Student: The target is a serine protease from Triticinae, possibly just one domain: MAGGVESQWSIRVFERFERSVVRLNHGGLFLGTGFVVYWDESRACLIITCHHVVSRVPMSEILDAYFSGNTIPSAVRIVRRGNDIKDLALLWVQRMSSQVTRPPVVMDFFQHPVAPGWDVVLLGYNVLRNNFILEPSTWSGRIISPSTNTHIKYSCTSTGGMSGSPIVLAGVNKVVGVHFMSSGSTGYAICTQAIREYLEEYLHMRAAGTLDVSLGMQYERGFCLQRAAGTLDANLGMQDEGDRR

The starting design is a 92-residue minibinder: DLDVTSLSEFRRYFRRILQAAENGELSEEEMIRELKRVLRQFKDHFERNNDDEEVVQLFDRFLDSIDDYDDDDLNILLDFFDFNDDLFDFDR

Structure prediction before any mutation:
């Protein structure tokens, strides 16, 4: 490619984040992509995907999440749904596969609005790969519009089935959105502002005691006001330490 | 019957229904029913002008979930159509 830049970004994003993305299945059927947004030494692990990827799965059921190279899935549960306009869902890793021998790389979110012309890489799985595929794929693109408070548009050569995939800003290696739809050569994604608001709402619900504290989660990287060290209100129902408040 | 044959008509009816509910002229249930009717008519208009099945499925997902939308969600939905007028405005 011209100067090798596009191919180089895809390779670098894959190498850095292949351990961050999962293929999501239920009942042996492919649903979509998810990616890790929280991990700590207690093995608490949160995964974001699209609401519509998991909307047909009851909250009480286990989904299969395959990390790159894994043939034995991790068991995950839905801990928060969204709706189809904000199109996000949050999963908790109930049991990590024995094939996950290194901590997943937590993906950070870009905290500023995106601008047209910025290079991005989509990392994930798609429905057109009907064969068993152990590793995610990359697709290159560019931001084509400023974000709204909820959505961004980008140019993308991907096909359908990429829902839940992170969109990574080239060179910066931070997520700018979660892919939820393609139409022609245009990809559509939930922007990081909406993702932050969604996760902050989750924290508020846990702090108010409106969620099951036994599923208690803390997240890092600017979305959880409680640090993993537990210096803030433990009423968020984090694992093991949820006996406060 | 509503005659929704353009993006601008869709936006106008959608806003009027939201405003009628805010003014107490429609209950929440009546508002959602009317928004679904306008969305279905616009979906039908889209299908007559475009064969993109993923966008048709998006309309169906909106229709299936709109019962659970709060006021913020409804405004974001309307803004989504404005933001993507290149997809939804066939007269341009």
């Amino acid at each position: 490619m011209a100067g090798g830049v596009e191919s180089q970004w895809s390779i670098r994003v894959f190498e850095r984040f292949e351990r961050s993305v999962v293929r999501l299945n239920h009942g042996g059927l492919f649903l979509g992509t998810g990616f890790v947004v929280y991990w700590d030494e207690s093995r608490a692990c949160l995964i974001i995907t699209c609401h519509h990827v998991v909307s047909r799965v009851p909250m009480s059921e286990i989904l299969d999440a395959y990390f790159s190279g894994n043939t034995i899935p991790s068991a995950v549960r839905i801990v928060r749904r969204g709706n189809d306009i904000k199109d996000l869902a949050l999963l908790w890793v109930q049991r990590m596969s024995s094939q996950v021998t290194r901590p997943p790389v937590v993906m950070d979110f870009f905290q500023h609005p995106v601008a047209p012309g910025w290079d991005v890489v989509l990392l994930g799985y798609n429905v057109l790969r009907n064969n068993f595929i152990l590793e995610p794929s990359t697709w290159s693109g560019r931001i084509i519009s400023p974000s709204t408070n909820t959505h961004i548009k980008y140019s993308c050569t991907s096909t359908g089935g990429m829902s839940g995939s992170p969109i990574v800003l080239a060179g910066v290696n931070k997520v700018v959105g979660v892919h939820f739809m393609s139409s022609g050569s245009t990809g559509y994604a939930i922007c990081t502002q909406a993702i932050r608001e969604y996760l902050e709402e989750y924290l508020h619900m846990r702090a108010a005691g409106t969620l099951d504290v036994s599923l208690g989660m803390q997240y890092e990287r600017g979305f959880c006001l409680q640090r993993a060290a537990g210096t803030l209100d433990a009423n968020l129902g984090m694992q093991d330490e949820g006996d406060r408040r | 019957d509503l005659d929704v044959t353009s993006l601008s008509e869709f936006r106008r009816y959608f806003r009027r229904i939201l405003q009628a509910a805010e003014n107490g002229e429609l209950s929440e249930e009546e508002m959602i029913r009317e928004l679904k009717r306008v969305l279905r008519q616009f979906k039908d208009h889209f299908e007559r002008n475009n064969d993109d099945e993923e966008v048709v499925q998006l309309f169906d997902r909106f229709l299936d979930s709109i019962d659970d939308y709060d006021d913020d969600d409804l405004n974001i939905l309307l803004d989504f159509f404005d933001f993507n007028d290149d997809l939804f405005d066939f007269d341009r």

Where do they meet?

Tutor: The binder's third and fourth helices and nearby loops cover the target's loop from Asn83 to Lys86 and strands bearing His151, Lys153, Met181 and Tyr188. Every structure and effect on binding here is a computational prediction, not a measurement.

Student: What does D52E+E54S+N84K do?

Tutor: Predicted binding is much weaker. In the parent sequence, our best design so far, Asp52 and Glu54 hydrogen-bond to the target's Ser183 and Ser182 backbone, while Asn84 rests against target Tyr188. The variant has no reliable placement, so the responsible change is unclear.

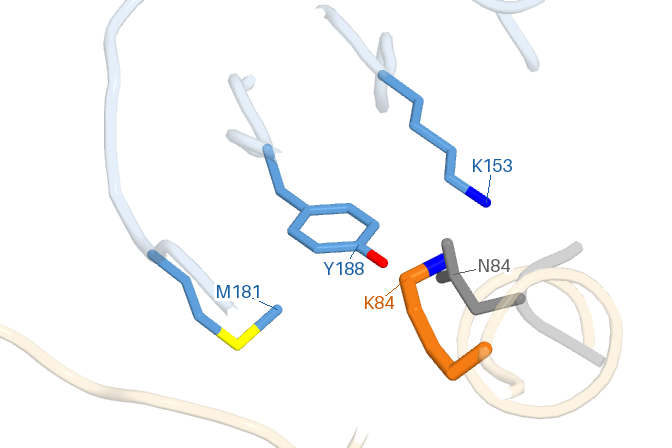
N84K near target Lys153, Met181 and Tyr188, with the old side chain gray, the new one orange and target residues blue. Here and below, any dashes link polar atoms that lie close in one sampled model; some don't hold up in repeat predictions, and the text doesn't count them.

Student: And V55L+S65K?

Tutor: It ranks far lower. On helix 3, Val55 only grazes target Ser183, but Ser65 hydrogen-bonds to target Asp84. Lysine may be too long there despite its complementary charge, though no trustworthy complex emerges to check this.

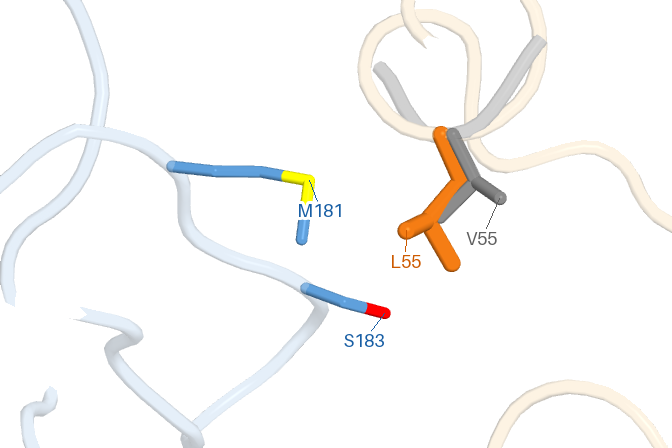
V55L beside target Met181 and Ser183.

Student: What about I76L+L77A?

Tutor: This step is predicted to diminish binding sharply, leaving the binder's position uncertain. Both original helix 4 residues lie against target Ile85, and Ile76 also meets target Thr150. Alanine probably strips away hydrophobic packing.

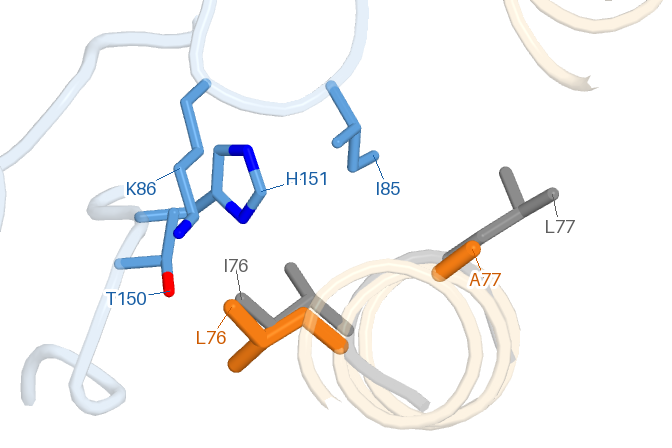
I76L+L77A overlaid on the parent's pose, near target Ile85 and Thr150.

Student: How does H45E+F62W+L63I fare?

Tutor: It ranks about level, so the parent sequence stays. Binder Trp62 trades phenylalanine's contact with target Ile85 for a hydrogen bond to the target's Asp84 backbone, perhaps an even exchange. Binder positions 45 and 63 make no lasting contact.

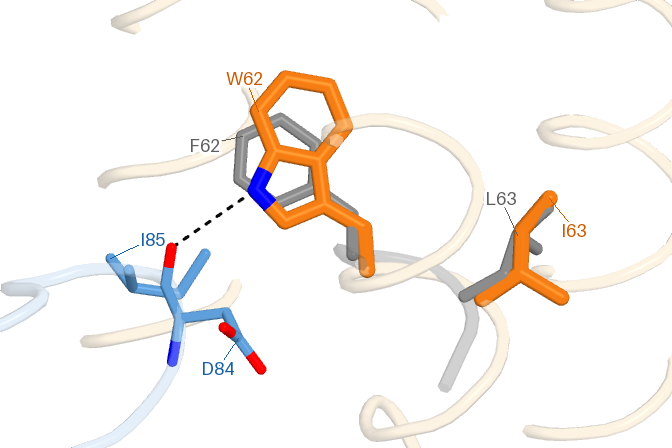
F62W+L63I with target Asp84 and Ile85.

Student: And S65L+L77W?

Tutor: Predicted binding is far weaker, with no dependable pose. Leucine cannot reproduce binder Ser65's hydrogen bond to target Asp84, and tryptophan may crowd target Ile85. Either could explain it.

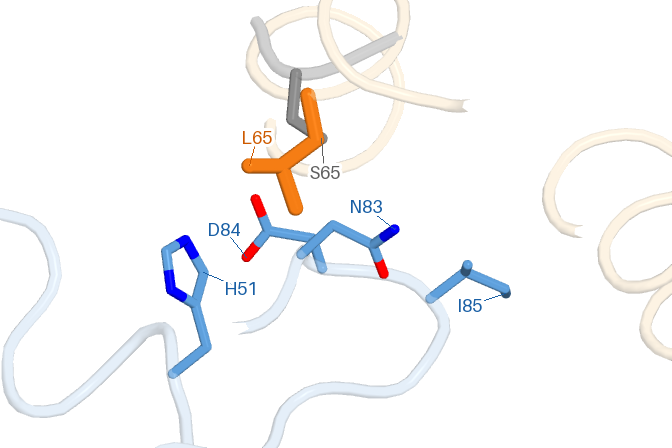
S65L overlaid on the parent's pose, near target Asp84 and Ile85.

Student: What happens with T5K+N84A?

Tutor: It is predicted to boost binding greatly, and both changes enter the parent sequence. Binder Ala84 still touches target Tyr188, and binder Phe80 and Phe83 now reach that ring too. Since binder position 5 has no steady contact, the smaller alanine plausibly lets the helix settle closer, but it is never tested alone.

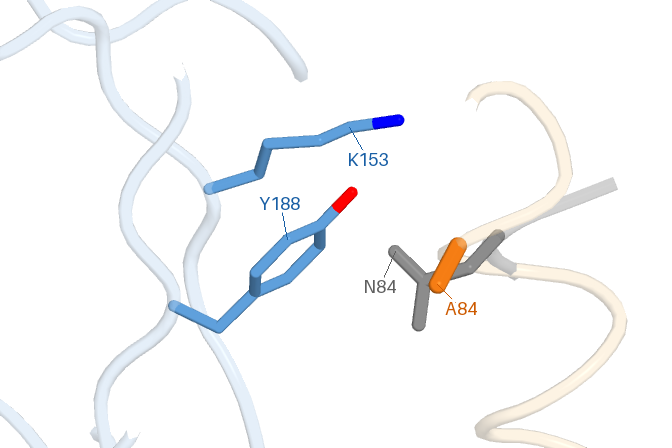
N84A beside target Lys153 and Tyr188.

Student: What about F62L+F83W+L87F?

Tutor: It ranks far lower and cannot be placed confidently. Binder Phe83 normally nestles among target Thr148, His151, Ile152, Lys153 and Tyr188, where tryptophan may not fit. The other changes could disturb packing on target Asp84 and Ile85 (from Phe62) or Met181 and Tyr188 (from Leu87).

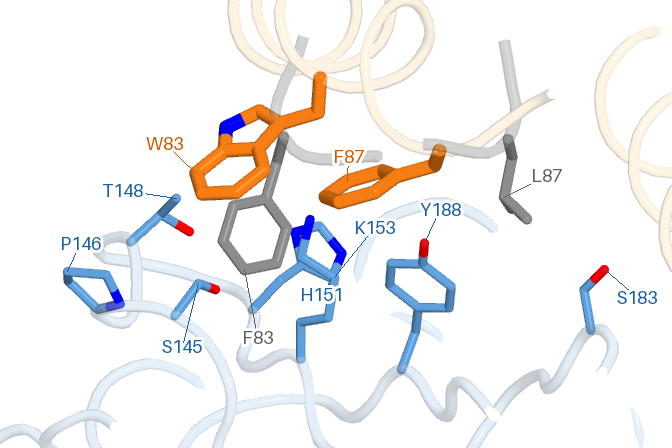
F83W+L87F overlaid on the parent's pose, near target His151, Lys153 and Tyr188.

Student: And D52T+A84W?

Tutor: Predicted binding is much weaker, and the complex is unresolved. Threonine may miss binder Asp52's hydrogen bond to target Ser183, while tryptophan adds considerable bulk where alanine meets target Tyr188.

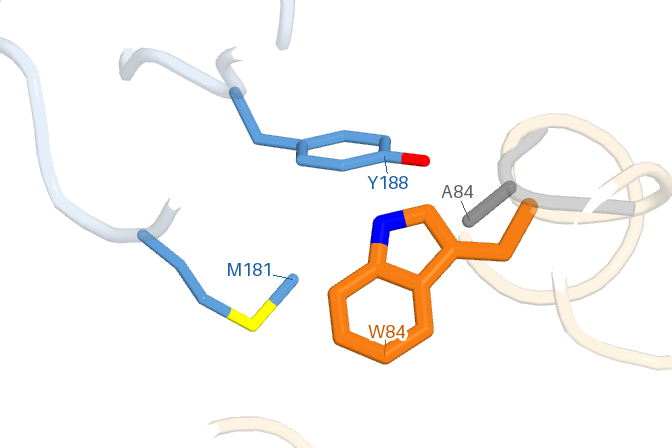
A84W near target Met181 and Tyr188.

Student: What does H45A+F62Y+D70T do?

Tutor: It ranks higher and becomes the parent sequence. Binder Tyr62 keeps an aromatic ring against target Asp84 and Ile85 while adding a polar hydroxyl, and the other changed residues make no persistent contact. The contacts don't explain the gain; binder Asp73 even loses its salt bridge to target Lys86.

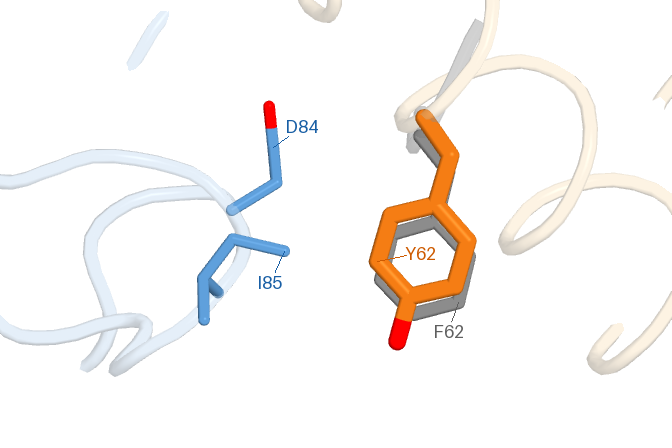
F62Y beside target Asp84 and Ile85.

Student: How about D44R+Y69F+L78A?

Tutor: Predicted binding is essentially unchanged, so nothing carries forward. Binder Phe69 covers target Ile85 as tyrosine does, suggesting the hydroxyl is dispensable, and positions 44 and 78 don't engage the target. Binder Asp86 swaps its links to target Lys153 and Tyr188 for contact with Thr186.

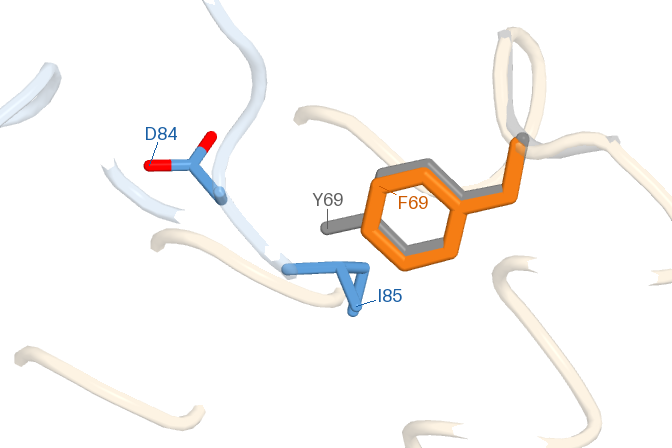
Y69F near target Asp84 and Ile85.

Student: And D52Y+Y62R+A84Q?

Tutor: This is predicted to diminish binding severely, with no credible placement. The binder gives up the aspartate bonded to target Ser183, the ring on target Ile85 and the small residue against target Tyr188. Any of these could matter.

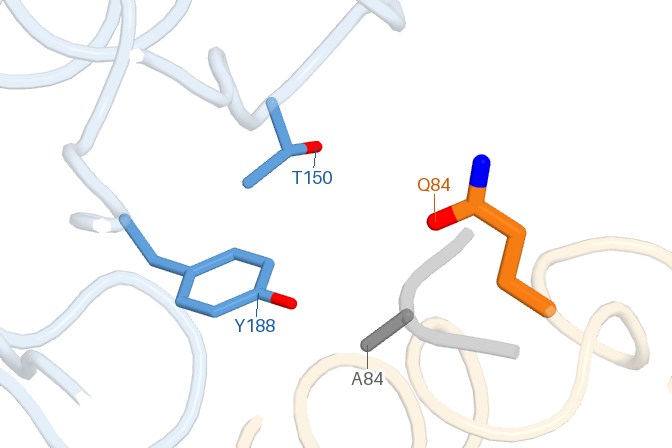
A84Q overlaid on the parent's pose, near target Thr150 and Tyr188.

Student: What comes of Y69F+D79E+L87A?

Tutor: Predicted binding is stronger, and all three join the parent sequence. Phe69 stays on target Ile85, the longer Glu79 reaches target Thr148, and Ala87 largely withdraws from target Ser183. Binder Asp85 gains a salt bridge to target Lys153, perhaps because the slimmer loop shifts. No change can be credited individually.

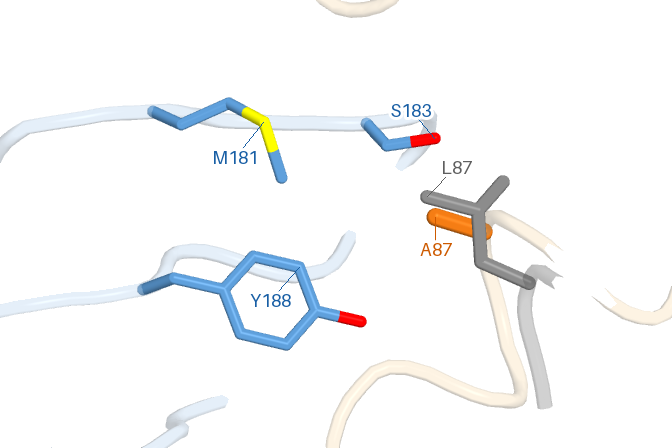
L87A near target Met181, Ser183 and Tyr188.

Student: And A21G+N49K+N75D?

Tutor: The ranking barely moves, and the parent sequence stands. None of these binder positions holds a contact with the target before or after, which probably explains it.

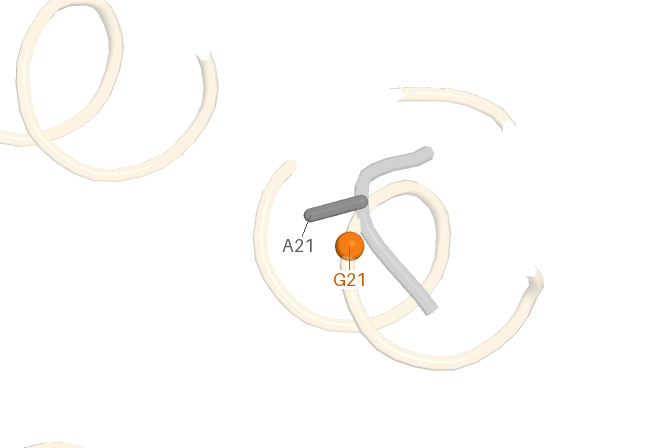
A21G, with no target residue close enough to draw.

Student: What about D72Q+L77F+A87E?

Tutor: It ranks lower. Gln72 only brushes target Lys86, as aspartate does, and Phe77 remains on target Ile85. Glu87 gains hydrogen bonds to target Ser183 and Tyr188, but binder Asp85 loses its bridge to target Lys153. The new bonds may not repay that loss or the cost of pulling water off a charged group.

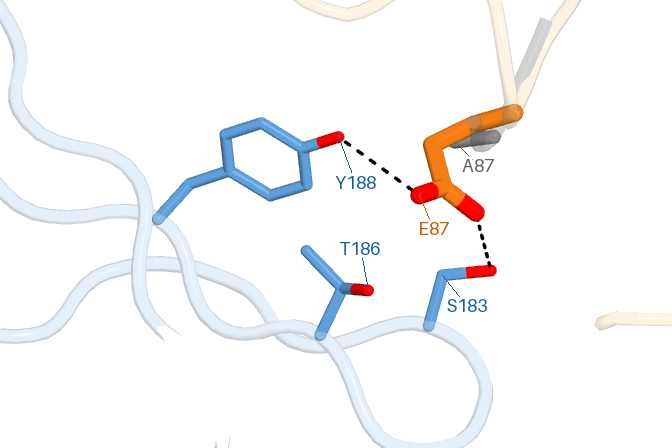
A87E near target Ser183, Thr186 and Tyr188.

Student: How does D72E+F90I do?

Tutor: Predicted binding holds steady, so neither is kept. The longer Glu72 forms a salt bridge with target Lys86, but such pairs often add little when exposed to water. Binder position 90 has no stable contact either way.

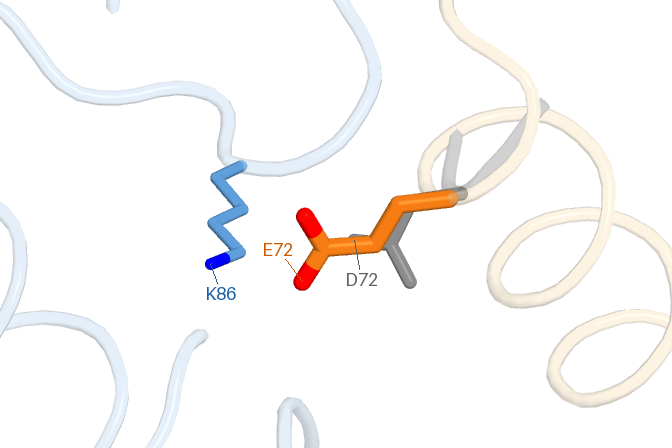
D72E beside target Lys86.

Student: And L58W+I76L?

Tutor: It ranks about the same and is not adopted. Trp58 extends beyond leucine's contact with target Met181 to the target's His52, Asp84, Asp87 and Phe180. However, binder Arg61 loses its salt bridge to that Asp84, possibly cancelling the benefit. Leu76 keeps target Ile85 while exchanging Thr150 for Lys86.

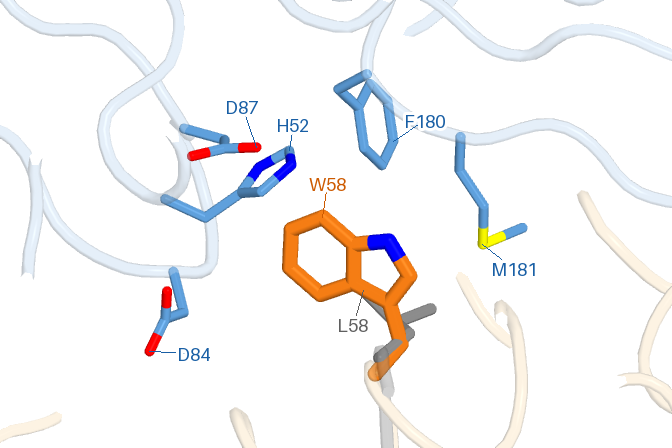
L58W among target His52, Asp84, Asp87, Phe180 and Met181.

Student: Which design is best overall?

Tutor: The one combining T5K+N84A, H45A+F62Y+D70T and Y69F+D79E+L87A, with a confidently modelled interface and far stronger predicted binding than the start: DLDVKSLSEFRRYFRRILQAAENGELSEEEMIRELKRVLRQFKDAFERNNDDEEVVQLFDRYLDSIDDFTDDDLNILLEFFDFADDAFDFDR

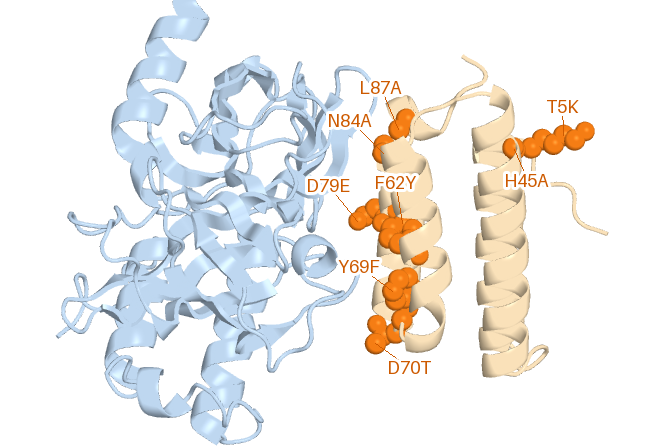
The final complex, with the target pale blue, the binder pale orange and side chains that differ from the start as orange spheres.

Student: What does this target want from a binder?

Tutor: The predictions favor hydrophobic cover for target Ile85, from binder Tyr62, Phe69, Ile76 and Leu77. On the target's strands, they favor binder Leu58 against Met181, binder Phe80 and Phe83 around His151, and a small residue, Ala84, against Tyr188.

Polar partners surround this packing. Binder Arg61 and Ser65 pair with target Asp84, binder Asp52 and Glu54 with target Ser183 and Ser182, and binder Asp85 and Asp86 with target Lys153.

Because the changes come in groups, the cautions are inferences. The predictions discourage replacing binder Asp52, enlarging Ser65, Phe83 or Ala84, resizing Leu77, or losing the aromatic ring at position 62.